# Fitting a nanobody to a TetR regulator

The surface this nanobody covers is built mostly from helices, with a few loop residues, and mixes hydrophobic side chains with polar and charged ones. It belongs to an Acinetobacter protein containing a TetR transcriptional regulator C-terminal domain of the Proteobacteria type.

Target sequence: MCQRALSIIYLPEAMKLDRVLFELAAEQSPLTQQFFDASHSRMGNVWCGFFEQAITLNFIQADDPLKQTELIVALMLGTRHHKVLLGLDSVPTTVEIEQMIEQAIELFLLKYQPKF

Starting nanobody: QVQLQESGGGVVGPGGSLRLACAFSGRLSSFDAIAWFRQTPGEERDFVAAILLKLGITSYGDFVEGRFTITRDNAKNTVNLQMNFLKPEDTADYYCAAIPLFRPGPEDYYWGQGTQVTVSS

Predicted complex (target, then binder):
Amino acid sequence: MCQRALSIIYLPEAMKLDRVLFELAAEQSPLTQQFFDASHSRMGNVWCGFFEQAITLNFIQADDPLKQTELIVALMLGTRHHKVLLGLDSVPTTVEIEQMIEQAIELFLLKYQPKF
Amino acid sequence: QVQLQESGGGVVGPGGSLRLACAFSGRLSSFDAIAWFRQTPGEERDFVAAILLKLGITSYGDFVEGRFTITRDNAKNTVNLQMNFLKPEDTADYYCAAIPLFRPGPEDYYWGQGTQVTVSS
């Protein structure tokens, strides 16, 4: 699921949409919020399932799901996503995406593991 | 598809030890977990322990209180549950499950057939 979500973000059509979103923001378009919310609502449903299961399996402490989503997404995207959107770096390979997700999960769990 | 087979259950006195094994096969993501649950008749399954397959990070249910240890044997594709200081309250059917962390709902879990642990007082 996470690898598939990151692969979708780097598809050419998804990147074109991201670039359009930045243009709408520069023009102060009211559509900017609508597109952002629609994209993040779908992503939030995916992460909501992860957090529910991770809490059930006692891997993480509960917190505000929005904060947890923002952290894991930031860890997965890093700076690479911005560089690719700017044409300054290549789209990550399938192997690179897997490594990025592994590191993101490991770091996220360091923050949110239950204390003994 | 994923197949799971538990072994190692049995009868033991209070304070004794047992080692459960979960042999797994099939397609699992590196981000999936193998977990142990337990169930007594008429109750829901209680979480016992879990391990992330790739990262090796472990977690335990609160009632475990340091008595159990979950480990993975990469060479044998098994996940083991070492159970020490067993109490009569630990008597249950123990199930191994493969859990895709990024899929919603327990219907996406793959379950073994279970192995009985009996701690007789």
């Amino acid at each position: 699921m996470c690898q598939r979500a990151l692969s979708i973000i780097y598809l050419p059509e998804a990147m074109k949409l991201d670039r359009v979103l930045f243009e709408l923001a520069a023009e102060q378009s009211p559509l900017t919020q609508q597109f952002f919310d629609a994209s993040h609502s779908r992503m939030g449903n995916v992460w909501c399932g992860f957090f529910e299961q991770a809490i059930t399996l006692n891997f993480i402490q509960a917190d505000d799901p929005l904060k947890q989503t923002e952290l894991i997404v930031a860890l997965m995207l890093g700076t690479r996503h911005h560089k690719v959107l700017l044409g300054l770096d290549s789209v990550p390979t399938t192997v690179e995406i897997e490594q990025m997700i592994e590191q993101a999960i490991e770091l996220f769990l360091l923050k949110y593991q239950p204390k003994f | 598809q994923v197949q799971l087979q538990e072994s190692g259950g049995g009868v033991v006195g209070p304070g004794g030890s047992l080692r459960l094994a979960c042999a797994f096969s099939g397609r699992l993501s590196s981000f999936d977990a193998i977990a142990w649950f337990r169930q007594t008749p008429g109750e829901e399954r209680d979480f016992v322990a879990a391990i992330l397959l790739k990262l090796g990070i472990t977690s335990y249910g609160d009632f475990v209180e340091g008595r159990f240890t979950i480990t993975r044997d990469n060479a044998k594709n098994t996940v083991n549950l070492q159970m020490n200081f067993l109490k009569p309250e630990d008597t249950a059917d123990y199930y191994c499950a493969a859990i895709p962390l990024f899929r919603p709902g327990p219907e996406d879990y793959y379950w073994g057939q279970g192995t009985q642990v009996t701690v007789s007082s």

All structures and binding outcomes here are computed, not measured. Each mutant is compared with the parent, the best design so far, and its mutations are kept only if it scores higher. Numbering runs sequentially along each chain, without an antibody scheme.

## 1. S30N and L101Y

Problem: Nanobody Ser30, in CDR1, hydrogen-bonds to target Glu98, while Leu101, in CDR3, rests against target Phe50. What do S30N and L101Y do?

Solution: The mutant scores far below the parent and has no reliable docked position. Tyrosine may crowd target Phe50, but either mutation could be responsible.

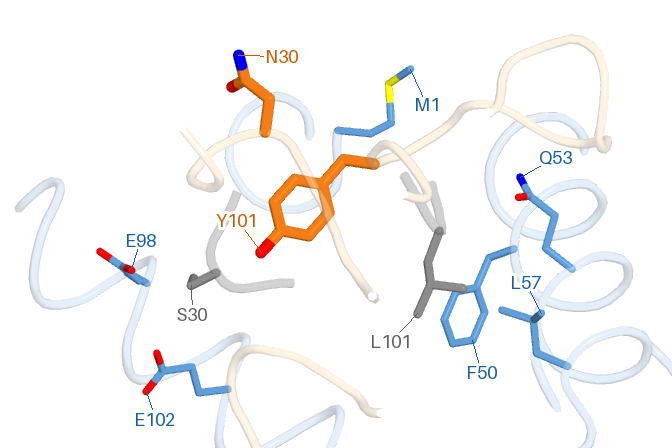
L101Y and S30N overlaid on the parent's pose near target Phe50 and Glu98, with old side chains gray, new ones orange and target residues blue. Throughout, dashed lines are the polar contacts of just the one model drawn; the discussion ignores those that don't recur across predictions.

## 2. F31M, I57F and R103E

Problem: Nanobody Phe31 touches target Ile101, Glu102 and Ile105. Ile57, in CDR2, meets target Phe59 and Leu109, and Arg103 in CDR3 has no steady partner. How do F31M, I57F and R103E fare?

Solution: The modelled interaction gets stronger, and this becomes the parent. Phe57 keeps isoleucine's partners and adds target Glu106 and Leu110, suggesting that the ring fills this patch better. Met31 retains only target Ile105, and nanobody Ser30 loses target Glu98. Glu103 touches target Met1, and its backbone, like that of nanobody Leu101, hydrogen-bonds to target Gln53. No single mutation can take the credit.

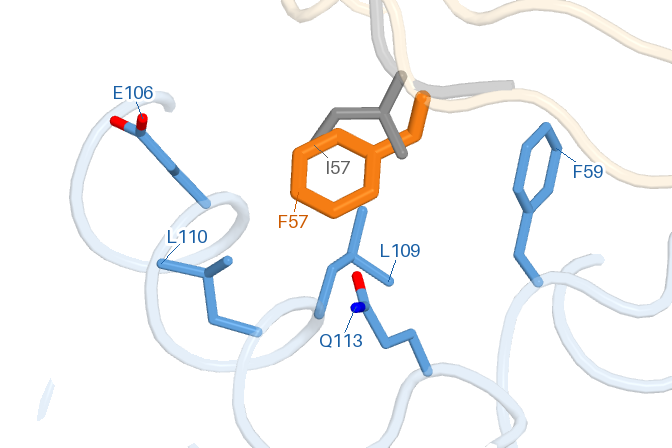
I57F beside target Phe59, Glu106, Leu109 and Leu110.

## 3. A50S and G105S

Problem: Nanobody Ala50 sits against target Phe59, and Gly105 grazes target Gln53. What follows from A50S and G105S?

Solution: The pair is expected to hurt badly, and no convincing complex emerges. A hydroxyl may be unwelcome against the aromatic ring, or CDR3 may need glycine's flexibility.

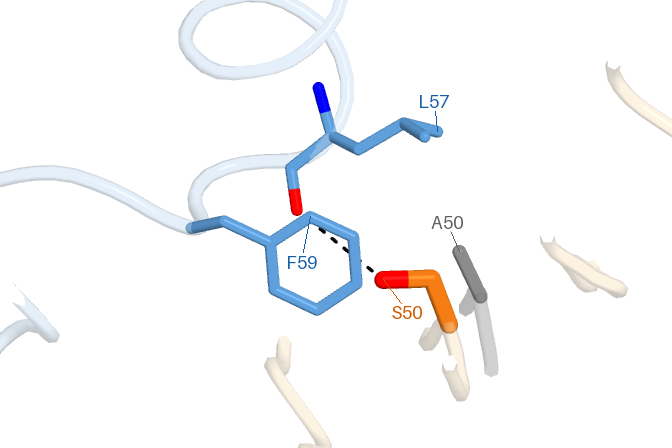
A50S near target Leu57 and Phe59.

## 4. L55V and F57L

Problem: In CDR2, Leu55 contacts target Ile105 and Glu106, beside the patch that nanobody Phe57 covers. What happens with the smaller side chains of L55V and F57L?

Solution: The modelled interaction gets much weaker, leaving the nanobody's placement uncertain. Both replacements remain hydrophobic, so reach and shape probably matter here.

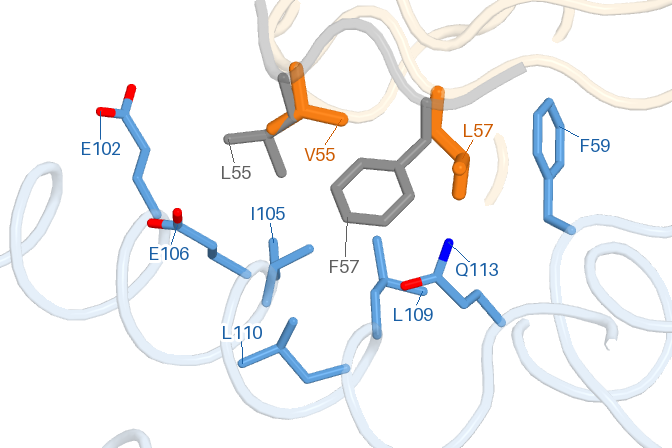
F57L and L55V near target Phe59, Ile105, Glu106 and Leu109.

## 5. F57I, P100N and Y109R

Problem: Nanobody Phe57 spans target Phe59, Glu106, Leu109 and Leu110. In CDR3, Tyr109 and the Pro100 backbone hydrogen-bond to target Gln53. Where do F57I, P100N and Y109R leave the design?

Solution: It scores below the parent. Both CDR3 replacements keep their bonds, but Ile57 reaches only target Leu109, a plausible cause. Nanobody Pro104 gains target Gly49, while Met31 loses target Ile105 and the Leu101 and Glu103 backbones release target Gln53.

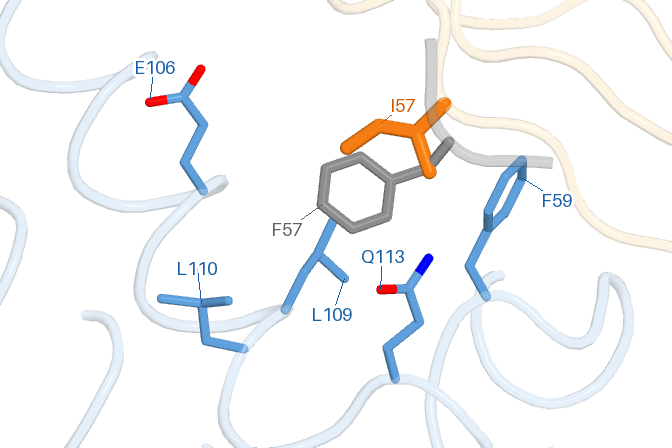
F57I among target Phe59, Glu106, Leu109 and Leu110.

## 6. L52K, L55N and S59L

Problem: In CDR2, Leu52 touches target Phe59, and Leu55 meets target Ile105 and Glu106. Ser59 hydrogen-bonds to the target's Leu57 backbone and lies against its Asn58 and Phe59. What is the effect of L52K, L55N and S59L?

Solution: The mutant scores far lower, with no dependable binding geometry. Putting polar groups on hydrophobic surface and removing a bonding hydroxyl could both contribute.

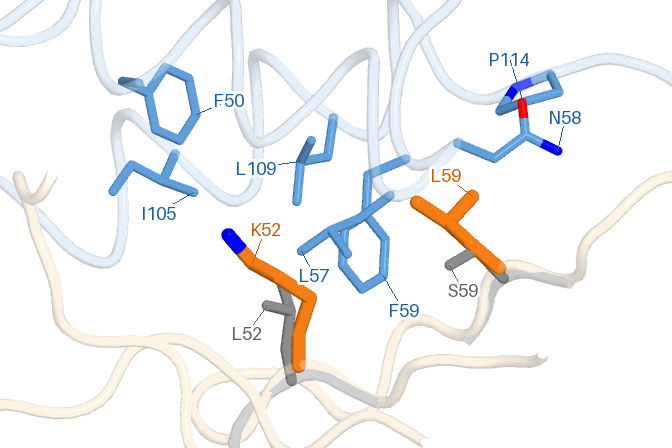
L52K and S59L overlaid on the parent's pose near target Leu57, Asn58 and Phe59.

## 7. S30N and K54D

Problem: Target Glu102 takes a hydrogen bond from the parent's Ser30 and forms a salt bridge with its Lys54. How do S30N and K54D change things?

Solution: They are expected to hurt greatly, and the model cannot place the nanobody with confidence. Aspartate facing glutamate probably turns attraction into repulsion, though S30N may share the blame.

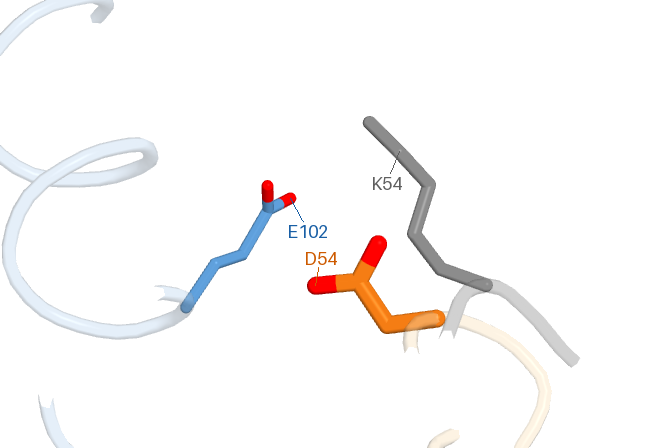
K54D overlaid on the parent's pose beside target Glu102.

## 8. S29M, M31N and L55K

Problem: Nanobody Ser29 has no regular partner. Met31 and Leu55 share target Ile105, with Leu55 also touching target Glu106. What comes of S29M, M31N and L55K?

Solution: The modelled interaction gets far weaker, with no settled arrangement. Lysine could in principle pair with target Glu106, but losing hydrophobic cover over target Ile105 may cost more.

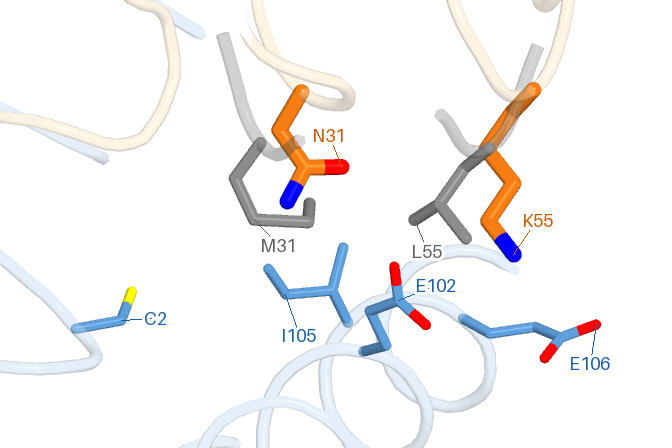
L55K and M31N around target Ile105 and Glu106.

## 9. S30A, L52I, L55Q and P100K

Problem: Nanobody Ser30 bonds to target Glu102, and the Pro100 backbone to target Gln53. Leu52 covers target Phe59, and Leu55 target Ile105 and Glu106. How do S30A, L52I, L55Q and P100K compare?

Solution: Together they score far below the parent and yield no trustworthy contacts. A polar glutamine against target Ile105 is one suspect among several.

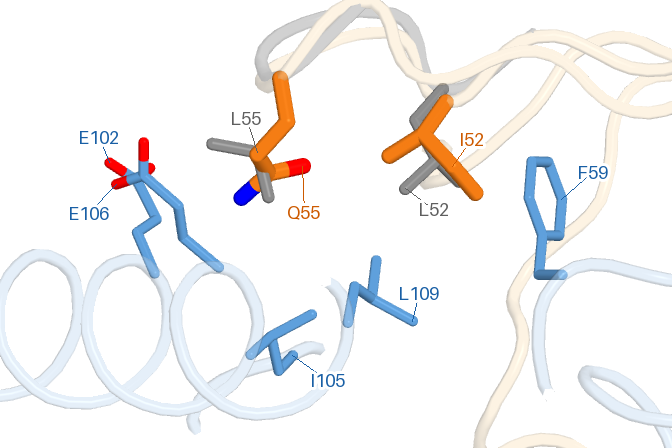
L55Q and L52I overlaid on the parent's pose near target Phe59, Ile105 and Glu106.

## 10. S30G and L52I

Problem: S30G removes the nanobody hydroxyl that bonds to target Glu102, and L52I shifts the branch point of a side chain touching target Phe59. What is the result?

Solution: The mutant scores about level with the parent, which stays. Gly30 has no steady contact, Ile52 still meets target Phe59, and nanobody Pro104 picks up target Met1. The serine's hydrogen bond appears dispensable.

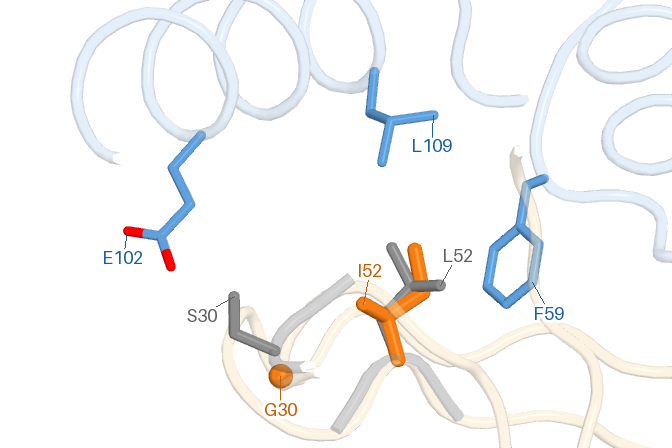
L52I and S30G near target Phe59 and Glu102.

## 11. L52V, S59F and P100Y

Problem: Nanobody Leu52 touches target Phe59, Ser59 bonds to the target's Leu57 backbone, and the Pro100 backbone bonds to target Gln53. What do L52V, S59F and P100Y bring?

Solution: The combination is expected to hurt severely, and its docking is unresolved. A phenyl ring cannot supply serine's hydrogen bond and may not fit its space, though the other mutations could also matter.

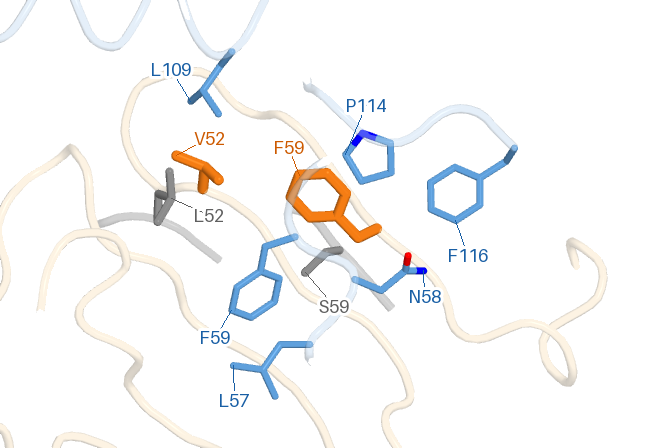
S59F and L52V beside target Leu57, Asn58 and Phe59.

## 12. S30G, L52I, P100D and Y109R

Problem: Nanobody Ser30 and Leu52 contact target Glu102 and Phe59 respectively, while Pro100 and Tyr109 both bond to target Gln53. What if S30G and L52I are joined by P100D and Y109R?

Solution: This mutant scores above the parent and replaces it. Gly30 lacks a partner, Ile52 keeps target Phe59, and Arg109 and the Asp100 backbone hold target Gln53. Comparison with mutant 10 points to the CDR3 pair, although the contacts do not explain the gain.

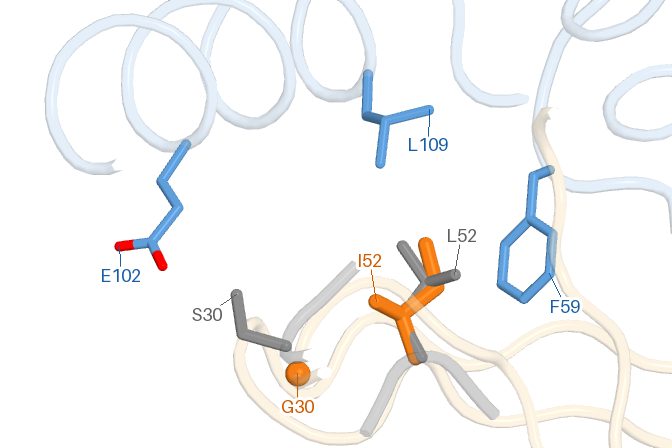
L52I and S30G with target Phe59, Glu102 and Leu109.

## 13. A50N, L55F, F102L and E103L

Problem: Nanobody Phe102 nestles among target Met1, Cys2, Trp47, Phe50 and Ile105, and the Glu103 backbone bonds to target Gln53. Ala50 meets target Phe59, and Leu55 target Ile105 and Glu106. How do A50N, L55F, F102L and E103L perform?

Solution: The modelled interaction gets much weaker, without a credible bound structure. Larger residues in CDR2 might crowd the interface, but the causes cannot be separated.

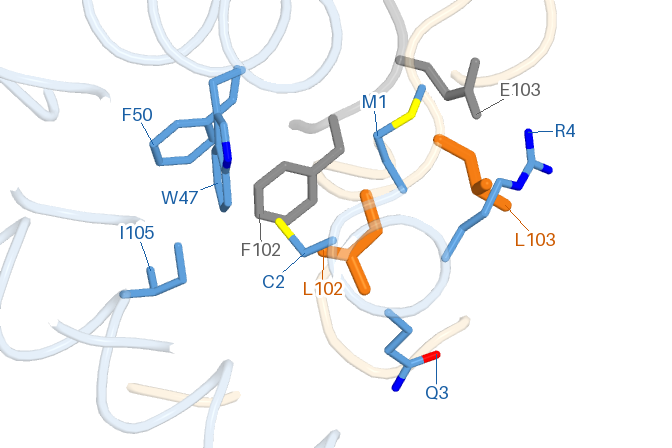
F102L and E103L overlaid on the parent's pose near target Met1, Arg4, Trp47 and Phe50.

## 14. I52L and F102L

Problem: Nanobody Ile52 lies on target Phe59, and Phe102 occupies the hydrophobic cluster around target Trp47. What do I52L and F102L do?

Solution: The mutant scores far below the parent. Leu52 keeps its partner, but Leu102 touches only target Met1 and Phe50. Nanobody Met31 loses target Ile105, while Leu101 gains contact with target Gln53. Thinner coverage of the cluster in this mutant may explain the drop.

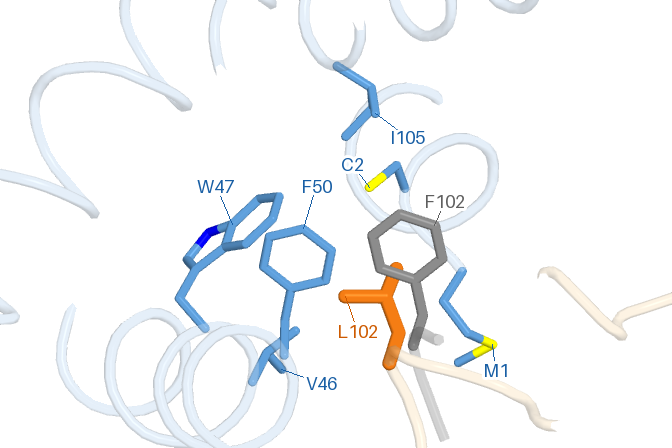
F102L among target Met1, Cys2, Trp47, Phe50 and Ile105.

## 15. M31F, I52L and F102L

Problem: Nanobody Met31 touches target Ile105, Ile52 target Phe59, and Phe102 the target's Trp47 cluster. What happens when M31F accompanies I52L and F102L?

Solution: This set is also expected to hurt greatly. Phe31 finds no lasting contact, Leu52 stays on target Phe59, and Leu102 again reaches only target Met1 and Phe50. A ring in CDR1 apparently cannot compensate.

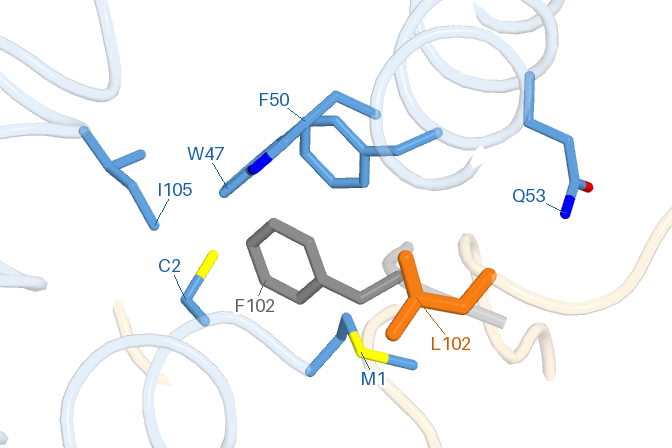
F102L near target Met1, Trp47, Phe50 and Gln53.

## 16. L55S, F57I, F102L and R109Y

Problem: Nanobody Leu55, Phe57 and Phe102 cover the surface around target Ile105, Leu109 and Trp47, while Arg109 bonds to target Gln53. Where do L55S, F57I, F102L and R109Y lead?

Solution: The modelled interaction gets far weaker, and no clear binding mode appears. Shrinking several hydrophobic side chains together probably removes too much packing.

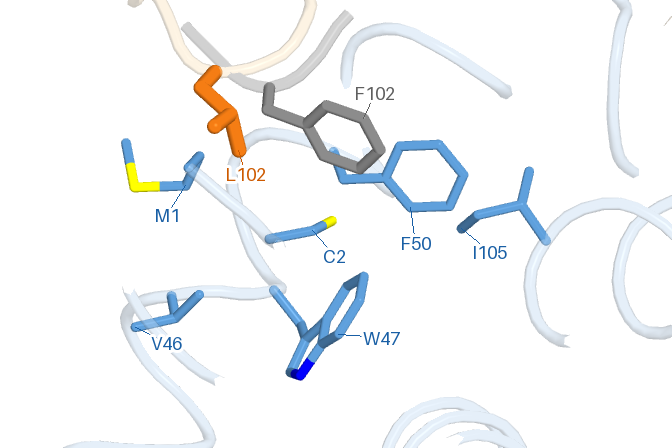
F102L overlaid on the parent's pose near target Trp47, Phe50 and Ile105.

## 17. L55F, S59R, E103F and P104S

Problem: Nanobody Leu55 contacts target Ile105 and Glu106, and Ser59 bonds to target Leu57. The Glu103 backbone bonds to target Gln53, which Pro104 brushes. How do L55F, S59R, E103F and P104S fare?

Solution: They score far below the parent, with the complex poorly defined. Extra bulk in CDR2 is a plausible cause, although CDR3 changes too.

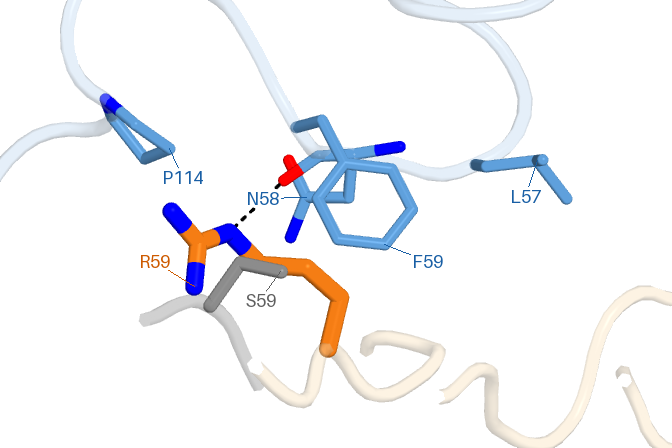
S59R beside target Leu57, Asn58 and Phe59.

## 18. S59R and P104R

Problem: Nanobody Ser59 sits against target Leu57, Asn58 and Phe59, while Pro104 skims target Gln53. What is the effect of S59R and P104R?

Solution: The arginines are expected to hurt badly and give no reliable placement. Every mutant replacing Ser59 with something larger scores far lower, suggesting a tight site, though none changes it alone.

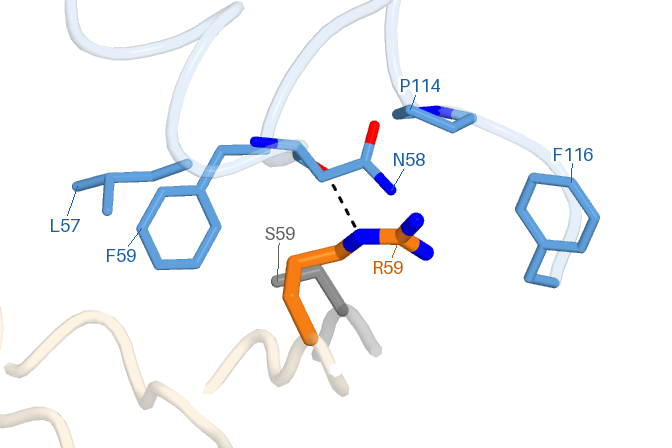
S59R near target Leu57, Asn58, Phe59 and Phe116.

## 19. D32Y and F102L

Problem: Nanobody Asp32, in CDR1, has no steady partner, while Phe102 touches target Met1, Cys2, Trp47, Phe50 and Ile105. What comes of D32Y with F102L?

Solution: The modelled interaction gets stronger, and both mutations are kept. Leu102 retains all of phenylalanine's partners except target Met1. Nanobody Phe57 adds target Gln113, Pro104 adds target Gly49, and Glu103 trades its backbone bond with target Gln53 for contact with target Met1.

Tyr32 makes no steady contact, so any role it has is probably indirect. Leucine's fit seems to depend on its surroundings: unlike mutants 14 and 15, this nanobody carries Tyr32 and Ile52.

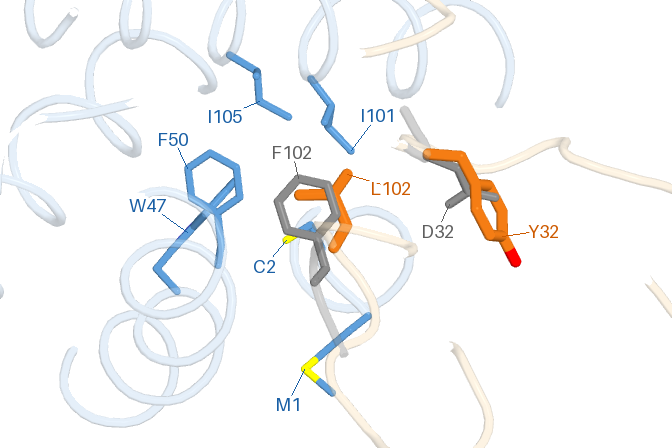
F102L and D32Y with target Cys2, Trp47, Phe50 and Ile105.

## What this target wants

Mutant 19 is the best design overall, carrying S30G, F31M, D32Y, L52I, I57F, P100D, F102L, R103E and Y109R. It scores far above the start, and its interface is predicted with moderate confidence.

Final nanobody: QVQLQESGGGVVGPGGSLRLACAFSGRLSGMYAIAWFRQTPGEERDFVAAIILKLGFTSYGDFVEGRFTITRDNAKNTVNLQMNFLKPEDTADYYCAAIDLLEPGPEDRYWGQGTQVTVSS

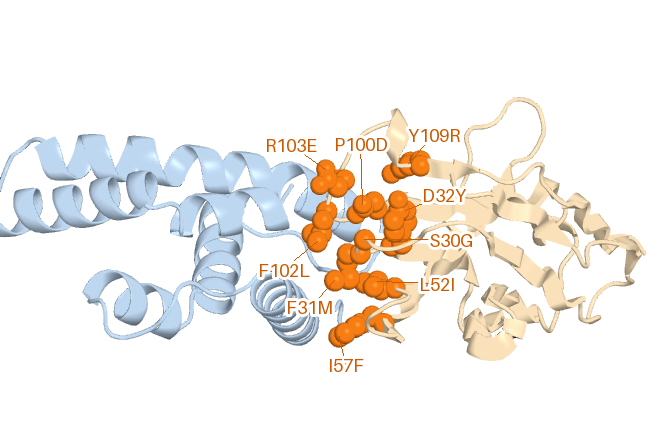
The final complex, with the target pale blue, the nanobody pale orange and side chains that differ from the start as orange spheres.

The predictions favor broad hydrophobic coverage. In CDR2, that means small Ala50 and aliphatic Ile52 on target Phe59, Leu55 on target Ile105, and aromatic Phe57 reaching target Leu109 and Leu110. In CDR3, Leu101 covers target Phe50, and position 102 needs a hydrophobic side chain that reaches target Trp47 and Ile105, as leucine does only in some settings.

Around this core, the favored design pairs nanobody Lys54 with target Glu102 and nanobody Glu103 with target Arg4 in salt bridges. Its Ser59 hydrogen-bonds to the target's Leu57 backbone, and its Arg109 and Asp100 backbone to target Gln53.

Although the evidence comes from combined mutations, the predictions argue against replacing nanobody Leu55, shrinking Phe57, enlarging Ser59, making Ala50 polar or reversing the charge of Lys54.